# Substitutions in an antibody Fv against a tRNA-binding protein

The starting design is an antibody Fv, modelled with both its chains resting on a tRNA-binding protein from Alphaproteobacteria. The structures and outcomes here all come from prediction, so they are plausible estimates rather than measurements.

Target, possibly one domain of the protein: MPDFFDIELRVGEIVKAETFAEAKKPAYKLWINFGAALGIKTSSAQITSLYTTQMLIGKLVIAVTNLEPKQVGPFISEVLLLGVDGKNDGDIILIAPDDKADIGNRVH

Starting design: VH: EVQLVQSGAEVKKPGESLKISCKGSGYSFTDYLIGWVRQMPGKGLEWMGIINYGFSRARYSPSFQGQVTISADKSISTAYLQWSSLKASDTAMYYCARLDAEIAGLDFWGQGTLVTVSS VL: DIQMTQSPSSLSASVGDRVTITCRASQSINSFLNWYQQKPGKAPKLLIYAASSLQSGVPSRFSGSGSGTDFTLTISSLQPEDFATYYCQQSFSTPKTFGQGTKVEVK

Predicted starting complex, target first:
């Protein structure tokens, strides 16, 4: 069983979001700031049922930051956002820290 | 046609409160953020903060945190910038602008609200 | 906070001139750099986003280049309506700071 602490989870801030027209399932392309050390990382996220691209700007998120980058069509997804299921099929509710959390901080 | 229409110029005294408005039309107001930008007389542009309607939260530049309140009323497509106690140094032009998430830029701007604070 | 420094602070130019304005960030901002134009008494107008992408309705004589810390706005052949003040802005991290501006004046 992998140790939970082998997975690196960090606070990020979404700074850019686009509709991902090339994706097989409805998704967004996201650019997420993880602070000065990690910088901007990208993610492909299937979160279109509850969020618009505009709603996402400035949102704090929790993401897995130590995965191998994954090619998703023409886009490279470098991190994985954490979410839980919502009320309806396809709803994903993003997991976020409290408002005062610092960008780049690690979950422990 | 996307429009941001701001409330009119204000002449105030130090210590008075003020709330200025920015009404959006021609687009789905709750689908975009509104940012506020200050321009002091003869000076450049200063980013003040933004409001995200989806989460009912404002984010501020450290220089403006605790100095102003950014809020919105989605039912009338209006964002607000508010002071509880004005200072002479608050004399400036204040712009609202719409943030486009796909370009990470302020693509439409209000006409500005001139606030003059003097004894 | 990320400091944005524009150069020059002002310049004089004639219609038809090639004009170049630079913007330097105090740390890397990748390509999260916008350019705005402001005429006296008017609100700013977005010209360039993502360092080099031209906003809809902006004439093709405007172009942007650069990444990391050093960015350039170029006007290939200055027109009478281009006499204005130009601002860069980083959109990399909050607060989304502006440069101090560059005034382009008639010679």
């Amino acid at each position: 069983m992998p140790d939970f602490f082998d997975i690196e989870l960090r606070v990020g801030e979404i700074v850019k979001a686009e509709t991902f027209a090339e994706a097989k399932k409805p998704a967004y392309k996201l650019w997420i700031n993880f602070g000065a050390a990690l910088g901007i990382k990208t993610s492909s996220a299937q979160i279109t049922s509850l969020y618009t691209t505009q709603m996402l700007i400035g949102k704090l998120v929790i993401a897995v930051t130590n995965l191998e980058p994954k090619q998703v069509g023409p886009f490279i997804s470098e991190v994985l956002l954490l979410g839980v299921d919502g009320k309806n099929d396809g709803d994903i509710i993003l997991i976020a820290p409290d408002d005062k959390a610092d960008i780049g901080n690690r979950v422990h | 046609e996307v429009q941001l229409v701001q409330s009119g110029a204000e002449v105030k005294k130090p210590g008075e409160s003020l709330k200025i408005s920015c009404k959006g039309s021609g687009y789905s107001f709750t689908d975009y953020l509104i940012g506020w930008v200050r321009q002091m007389p003869g000076k450049g542009l200063e980013w003040m903060g933004i409001i995200n309607y989806g989460f009912s939260r404002a984010r501020y530049s450290p220089s403006f945190q605790g100095q102003v309140t950014i809020s919105a009323d989605k039912s009338i497509s209006t964002a607000y910038l508010q002071w509880s106690s004005l200072k002479a140094s608050d004399t400036a032009m204040y712009y609202c602008a719409r943030l486009d998430a796909e370009i990470a830029g302020l693509d439409f701007w209000g006409q500005g609200t001139l606030v003059t604070v003097s004894s | 906070d990320i400091q944005m420094t524009q150069s020059p602070s002002s310049l004089s130019a004639s219609v038809g001139d090639r004009v170049t304005i630079t913007c330097r960030a105090s740390q890397s901002i990748n390509s999260f750099l916008n350019w705005y134009q402001q005429k006296p008494g008017k609100a700013p107008k977005l010209l360039i986003y993502a360092a080099s992408s031209l906003q809809s309705g902006v004439p093709s004589r405007f172009s942007g280049s650069g990444s990391g810390t050093d960015f350039t706005l170029t006007i290939s052949s200055l027109q009478p309506e281009d006499f204005a003040t130009y601002y860069c802005q980083q959109s990399f991290s909050t607060p989304k700071t502006f440069g101090q501006g560059t005034k382009v004046e008639v010679k």

Numbering runs sequentially along each chain, and binder residues are labelled heavy or light. The heavy chain surrounds a short target helix, Thr53 to Met55, and the following loop at Ile57, while its arginines pair with target Glu13 and Asp99. The light chain lays aromatic rings on a patch of target strands around Val15, Lys16, Trp31 and Ile40. Each round starts from the best design so far, the parent, and is judged against it.

1. Tyrosine in place of heavy Ala101 is predicted to be severely damaging. The alanine, in CDR-H3, nestles against target Gln54 and Ile57 while its backbone hydrogen-bonds to target Ala17 and Gln54. With tyrosine, the Fv cannot be placed reliably. Such a close backbone approach probably leaves no room for a ring.

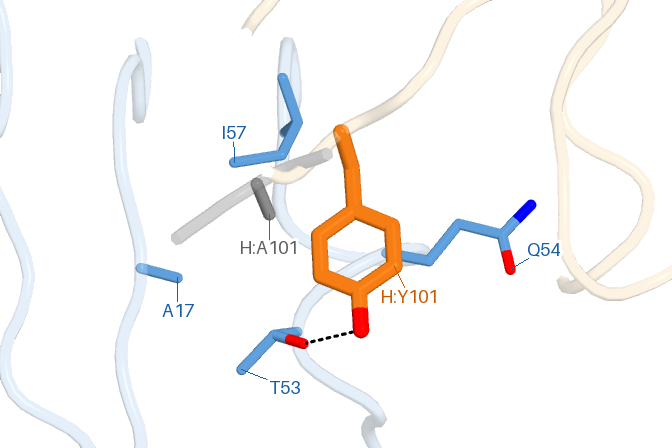
Tyrosine (orange) in place of heavy Ala101 (gray), with target Ala17, Thr53, Gln54 and Ile57 in blue. Only one of the repeated predictions is pictured each time, with dashes for its possible hydrogen bonds; the text counts only contacts that most of the models share.

2. Asparagine in place of heavy Leu33 comes out ahead in the prediction and is carried forward. Where leucine leaned on target Gln54, this CDR-H1 position now hydrogen-bonds to the backbone of target Ile57. Bonds also appear from heavy Arg57, Asp100 and Glu102 to target Gly58, Gln54 and Thr53, respectively. A short amide seems to suit the loop's exposed backbone and help its neighbours settle.

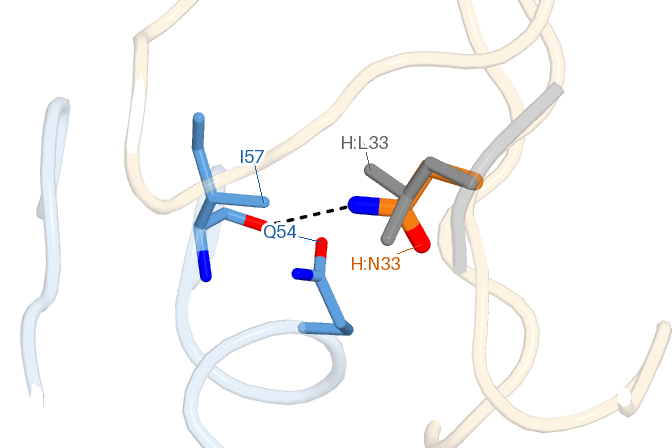
Asparagine in place of heavy Leu33, with target Gln54 and Ile57.

3. Leucine in place of heavy Phe55, with tryptophan in place of light Phe92, is predicted to be harmful. Leucine still meets target Lys59 but gives up Tyr51 and Met55, and heavy Arg57 loses its bond to target Gly58. Tryptophan keeps the old contacts and adds packing on target Asn33. The lost heavy-chain ring is the likelier cause, though the pairing leaves that open.

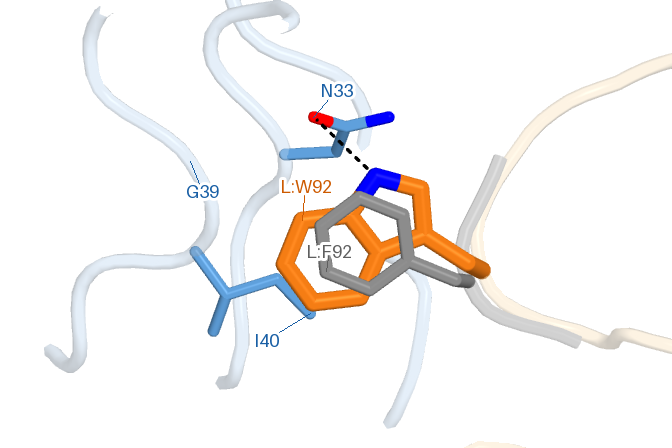
Tryptophan in place of light Phe92, with target Asn33, Gly39 and Ile40.

4. Isoleucine in place of heavy Glu102 comes out far behind in the prediction. The glutamate lies against target Glu18 and hydrogen-bonds to target Thr53, whereas the variant yields no trustworthy complex. Isoleucine cannot make that bond, and its branching near the backbone may disturb the close fit of heavy Ala101 next door.

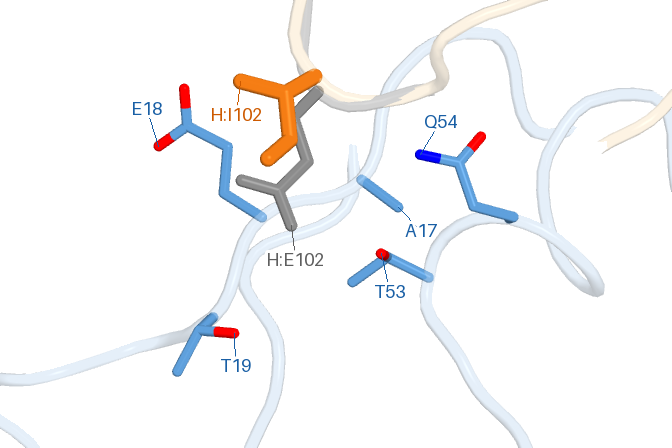
Isoleucine in place of heavy Glu102, with target Ala17, Glu18 and Thr53.

5. Tyrosine in place of light Phe92 is predicted to be advantageous and joins the parent. This CDR-L3 residue keeps its backbone bond to target Asn33 and its packing on Ile40, trades contact with target Gly39 for packing on Asn33, and gains a hydrogen bond to the Ile40 backbone. The hydroxyl plausibly anchors a ring that already fits.

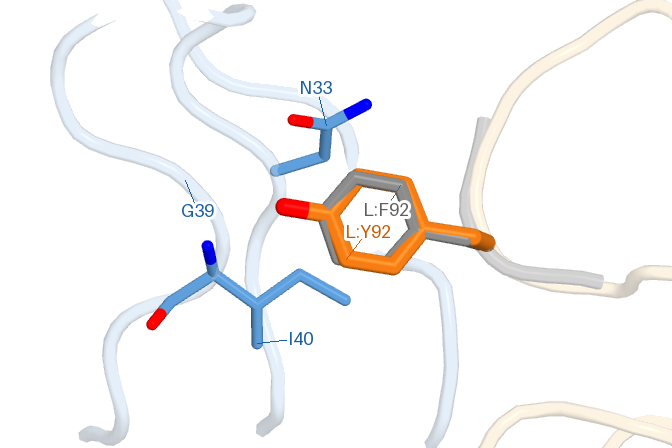
Tyrosine in place of light Phe92, with target Asn33, Gly39 and Ile40.

6. With isoleucine in place of light Phe32, the design falls far behind in the prediction. The CDR-L1 ring spans target Val15, Lys16, Trp31 and Ile40, while isoleucine only grazes Val15. Hydrophobicity alone appears insufficient without the reach and flat face of a ring.

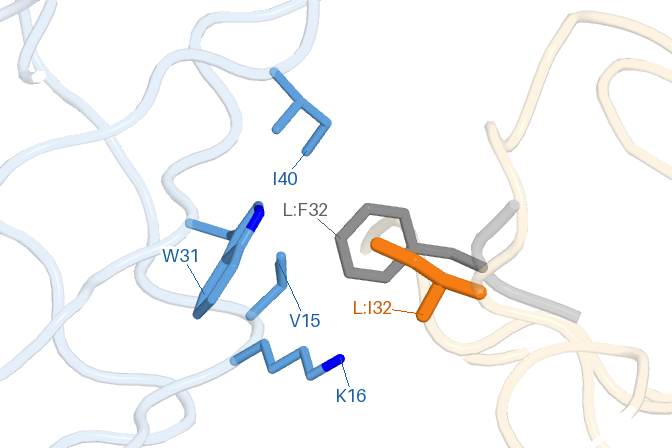
Isoleucine in place of light Phe32, with target Val15, Lys16, Trp31 and Ile40.

7. Leucine in place of heavy Glu102 is predicted to be damaging. Packing on target Glu18 survives, but the bond to target Thr53 goes, as does the one from light Tyr92 to target Ile40. The setback is milder than with isoleucine, suggesting that losing polarity costs something and branching near the backbone costs more.

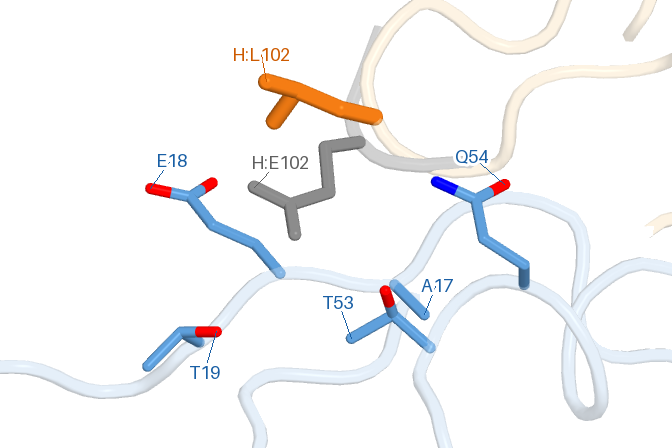
Leucine in place of heavy Glu102, with target Ala17, Glu18 and Thr53.

8. Glutamine in place of heavy Asn33 and tyrosine in place of light Lys96 are together predicted to be very harmful. In the parent, the asparagine bonds to target Ile57 and the lysine just brushes target Glu13 and Val15. The variant finds no dependable placement. The longer amide may overshoot its partner, or the new ring may crowd the interface.

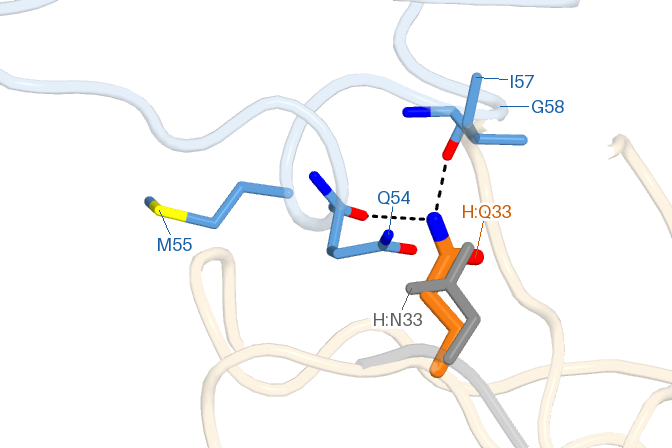
Glutamine in place of heavy Asn33, with target Gln54, Met55, Ile57 and Gly58.

9. Lysine in place of heavy Arg57, with asparagine in place of heavy Asp100, is predicted to be tolerated, and the parent stays. Lysine preserves the packing and salt bridge with target Asp99, and asparagine preserves the hydrogen bond to target Gln54. A positive charge at the first site and a polar group at the second seem sufficient here.

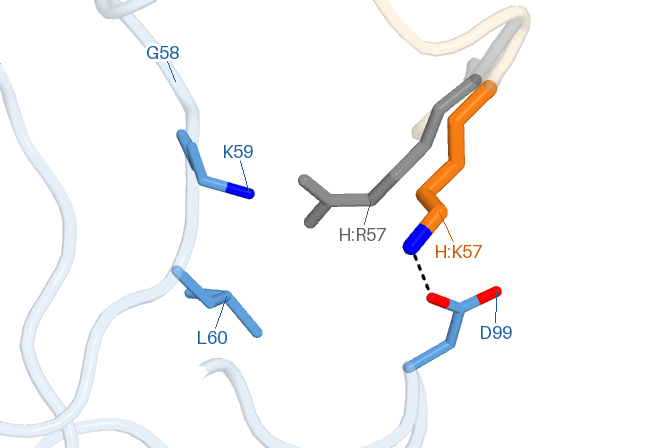
Lysine in place of heavy Arg57, with target Gly58, Lys59, Leu60 and Asp99.

10. Methionine in place of heavy Phe55, with phenylalanine in place of light Tyr92, comes out behind in the prediction. Like leucine earlier, methionine holds target Lys59 but loses target Tyr51 and Met55. Phenylalanine forfeits the bond to the target Ile40 backbone. Undoing round 5 could explain the result alone, so the methionine's share is uncertain.

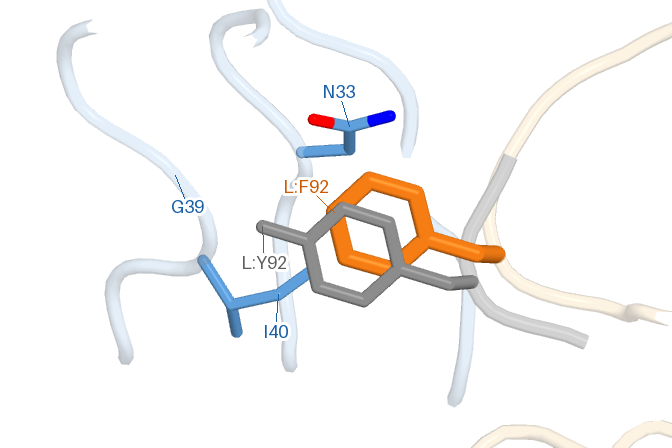
Phenylalanine in place of light Tyr92, with target Asn33, Gly39 and Ile40.

11. Proline in place of heavy Leu99 comes out about level in the prediction and is not kept. Leucine's packing on target Ile57 gives way to a faint touch on target Gln54, and heavy Glu102 releases target Thr53. In exchange, heavy Asp31 makes a backbone bond with target Met55, and heavy Ala101 rests against target Ala17. The gains and losses may cancel.

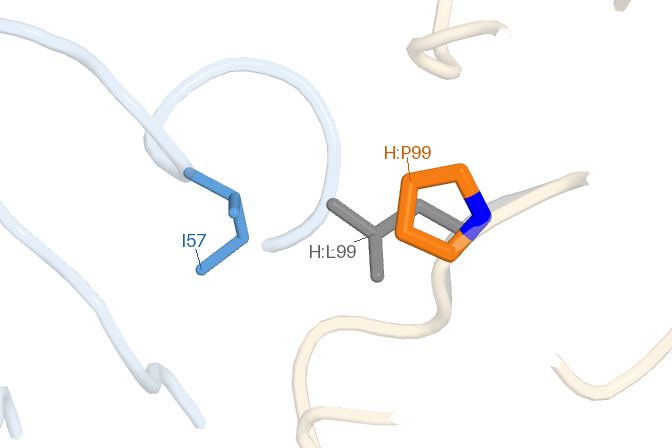
Proline in place of heavy Leu99, with target Ile57.

12. Tyrosine in place of heavy Gly54 and isoleucine in place of heavy Ala58 are predicted to be helpful as a pair, and both enter the parent. Glycine made no lasting contact, but tyrosine reaches from CDR-H2 onto target Tyr51 and Met55. Heavy Asp31 also engages target Met55, and heavy Arg57 forms a salt bridge with target Glu13, although light Tyr92 and Thr94 lose their respective bonds to target Asn33 and Glu13. Heavy position 58 has no steady contact before or after, so the ring is the more obvious explanation, but an indirect contribution from isoleucine remains possible.

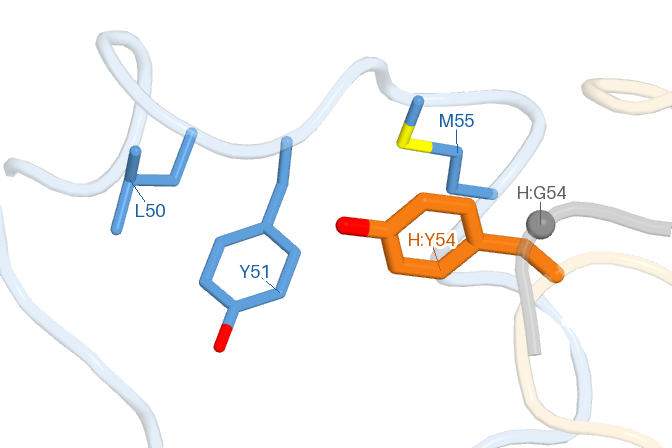
Tyrosine in place of heavy Gly54, with target Leu50, Tyr51 and Met55.

13. Tryptophan in place of light Phe32, with valine in place of light Lys96, puts the design behind in the prediction. Tryptophan covers the same patch as phenylalanine, while valine loses lysine's marginal contact with target Val15. Heavy Asp31 and Phe55 stop packing on target Met55, and light Tyr92 loses its bond to target Ile40. Either substitution might have shifted how the Fv sits.

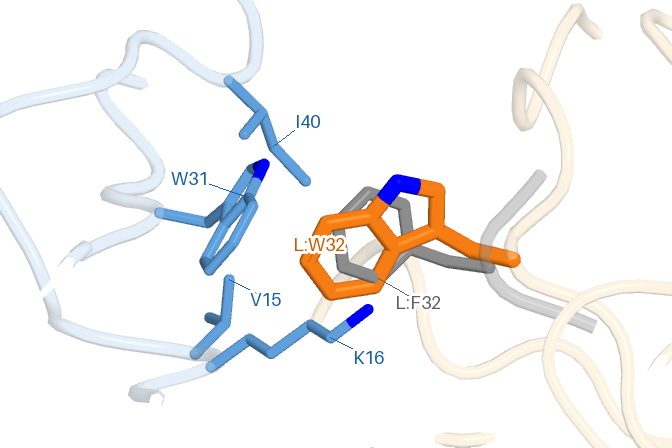
Tryptophan in place of light Phe32, with target Val15, Lys16, Trp31 and Ile40.

14. Glycine in place of heavy Asn33 is predicted to be highly damaging. The bond to the target Ile57 backbone disappears, along with the bonds from heavy Asp31 and Asn52 to target Met55 and the aspartate's packing there. As in round 2, the asparagine appears to support a network beyond its own contact.

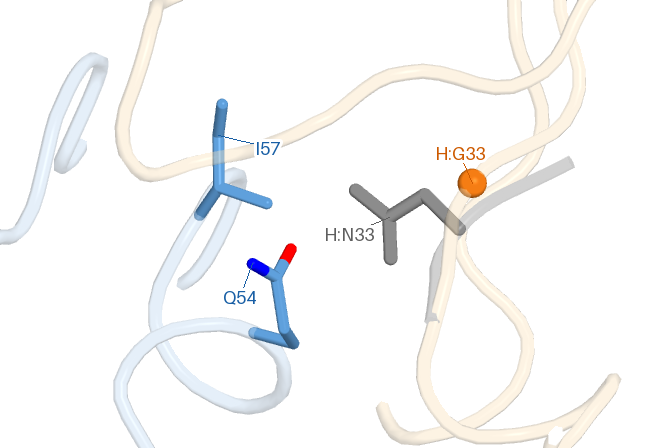
Glycine in place of heavy Asn33, with target Gln54 and Ile57.

15. Tyrosine in place of heavy Arg59 comes out far behind in the prediction. The local contacts do not explain it: arginine only skims target Glu13, tyrosine bonds to the target Gly58 backbone, and light Thr94 regains its bond to Glu13. However, heavy Arg57 loses its salt bridge with target Glu13, and heavy Asp31 leaves target Met55. Removing positive charge near the glutamate, or adding a rigid ring, may unsettle the wider interface.

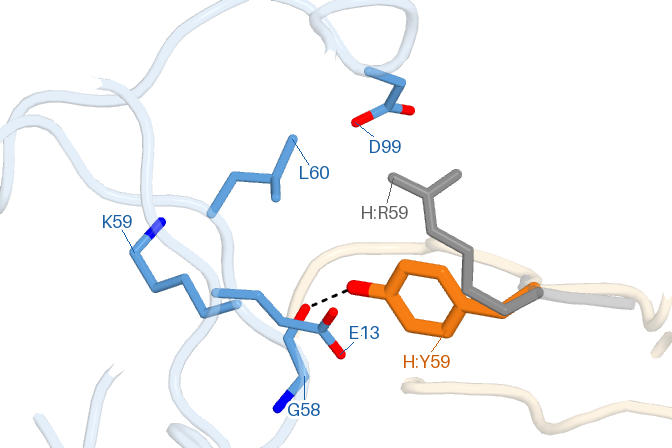
Tyrosine in place of heavy Arg59, with target Glu13, Gly58 and Asp99.

16. Glutamine in place of heavy Ala104, with tyrosine in place of light Phe32, is predicted to be very harmful. Glutamine retains alanine's contact with target Lys16 and adds a bond to the target Val15 backbone, but tyrosine keeps only Lys16 from its former patch. The bonds from heavy Ala101 to target Ala17 and from light Tyr92 to target Ile40 also go. Both residues grow beside the same target lysine, so crowding by either is plausible.

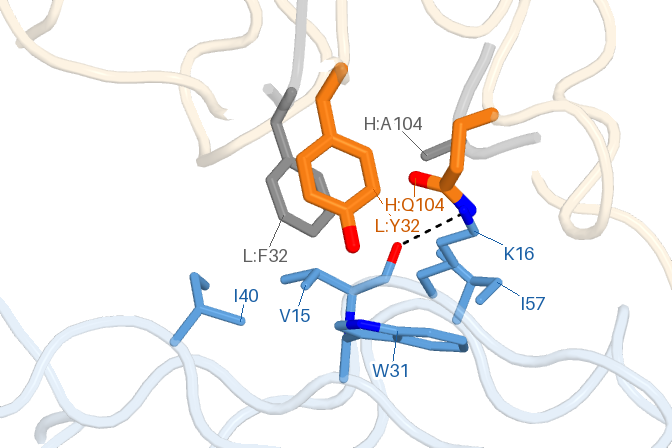
Tyrosine in place of light Phe32 and glutamine in place of heavy Ala104, with target Val15, Lys16, Trp31, Ile40 and Ile57.

17. Glutamine in place of heavy Glu102 is predicted to be harmless, leaving the parent unchanged. It loses packing on target Thr53 but still hydrogen-bonds to it, stays against target Glu18, and adds a backbone bond with target Ala17. Set beside isoleucine and leucine, this suggests that polarity matters here more than charge.

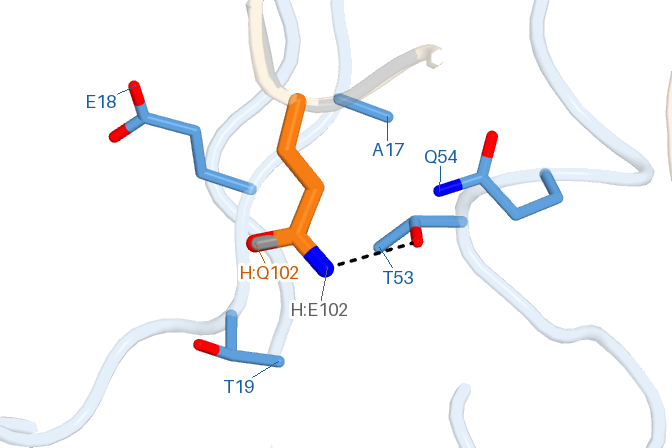
Glutamine in place of heavy Glu102, with target Ala17, Glu18 and Thr53.

18. Alanine in place of heavy Thr30, with isoleucine in place of heavy Tyr53, comes out ahead in the prediction, and both are kept. Neither position touches the target consistently before or after, so contacts offer no explanation. An effect on the shape of CDR-H1 or CDR-H2 is conceivable.

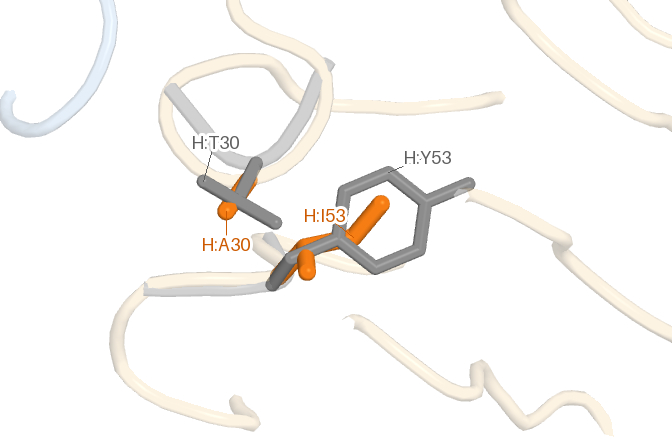
Alanine in place of heavy Thr30 and isoleucine in place of heavy Tyr53.

The design from round 18 is the best overall, far ahead of the start in the prediction and with a confidently modelled interface. It carries heavy Ala30, Asn33, Ile53, Tyr54 and Ile58, together with light Tyr92.

Final design: VH: EVQLVQSGAEVKKPGESLKISCKGSGYSFADYNIGWVRQMPGKGLEWMGIINIYFSRIRYSPSFQGQVTISADKSISTAYLQWSSLKASDTAMYYCARLDAEIAGLDFWGQGTLVTVSS VL: DIQMTQSPSSLSASVGDRVTITCRASQSINSFLNWYQQKPGKAPKLLIYAASSLQSGVPSRFSGSGSGTDFTLTISSLQPEDFATYYCQQSYSTPKTFGQGTKVEVK

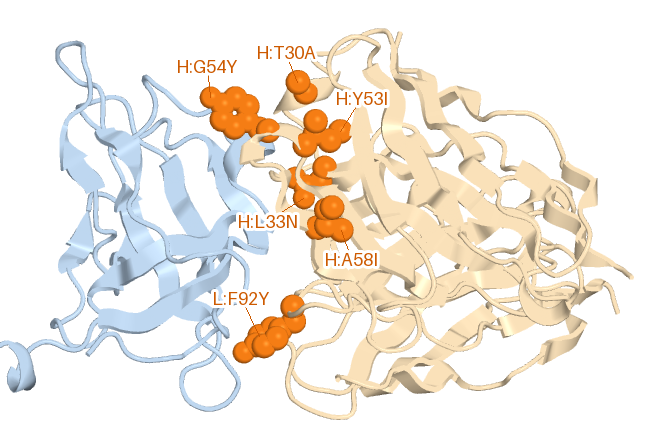
The final complex, with the target pale blue, the binder pale orange and side chains that differ from the start as orange spheres.

Against this target, the predictions favor a binder that hydrogen-bonds to exposed backbone and covers the surrounding surface with rings. Around the target helix and Ile57, that means the short amide of heavy Asn33, a small residue at heavy 101, and glutamate or glutamine at heavy 102. Heavy Tyr54 and Phe55 cover target Met55, though neither was tested alone. On the target strands, phenylalanine is favored at light 32 and tyrosine at light 92. Near target Glu13 and Asp99, the preference is for arginine at heavy 59 and a positive side chain at heavy 57.

The predictions argue against a large ring at heavy 101, aliphatic side chains at heavy 102 or light 32, glycine at heavy 33 and tyrosine at heavy 59. Enlarging light 32 or heavy 104 also looks risky, although that evidence comes only from paired substitutions.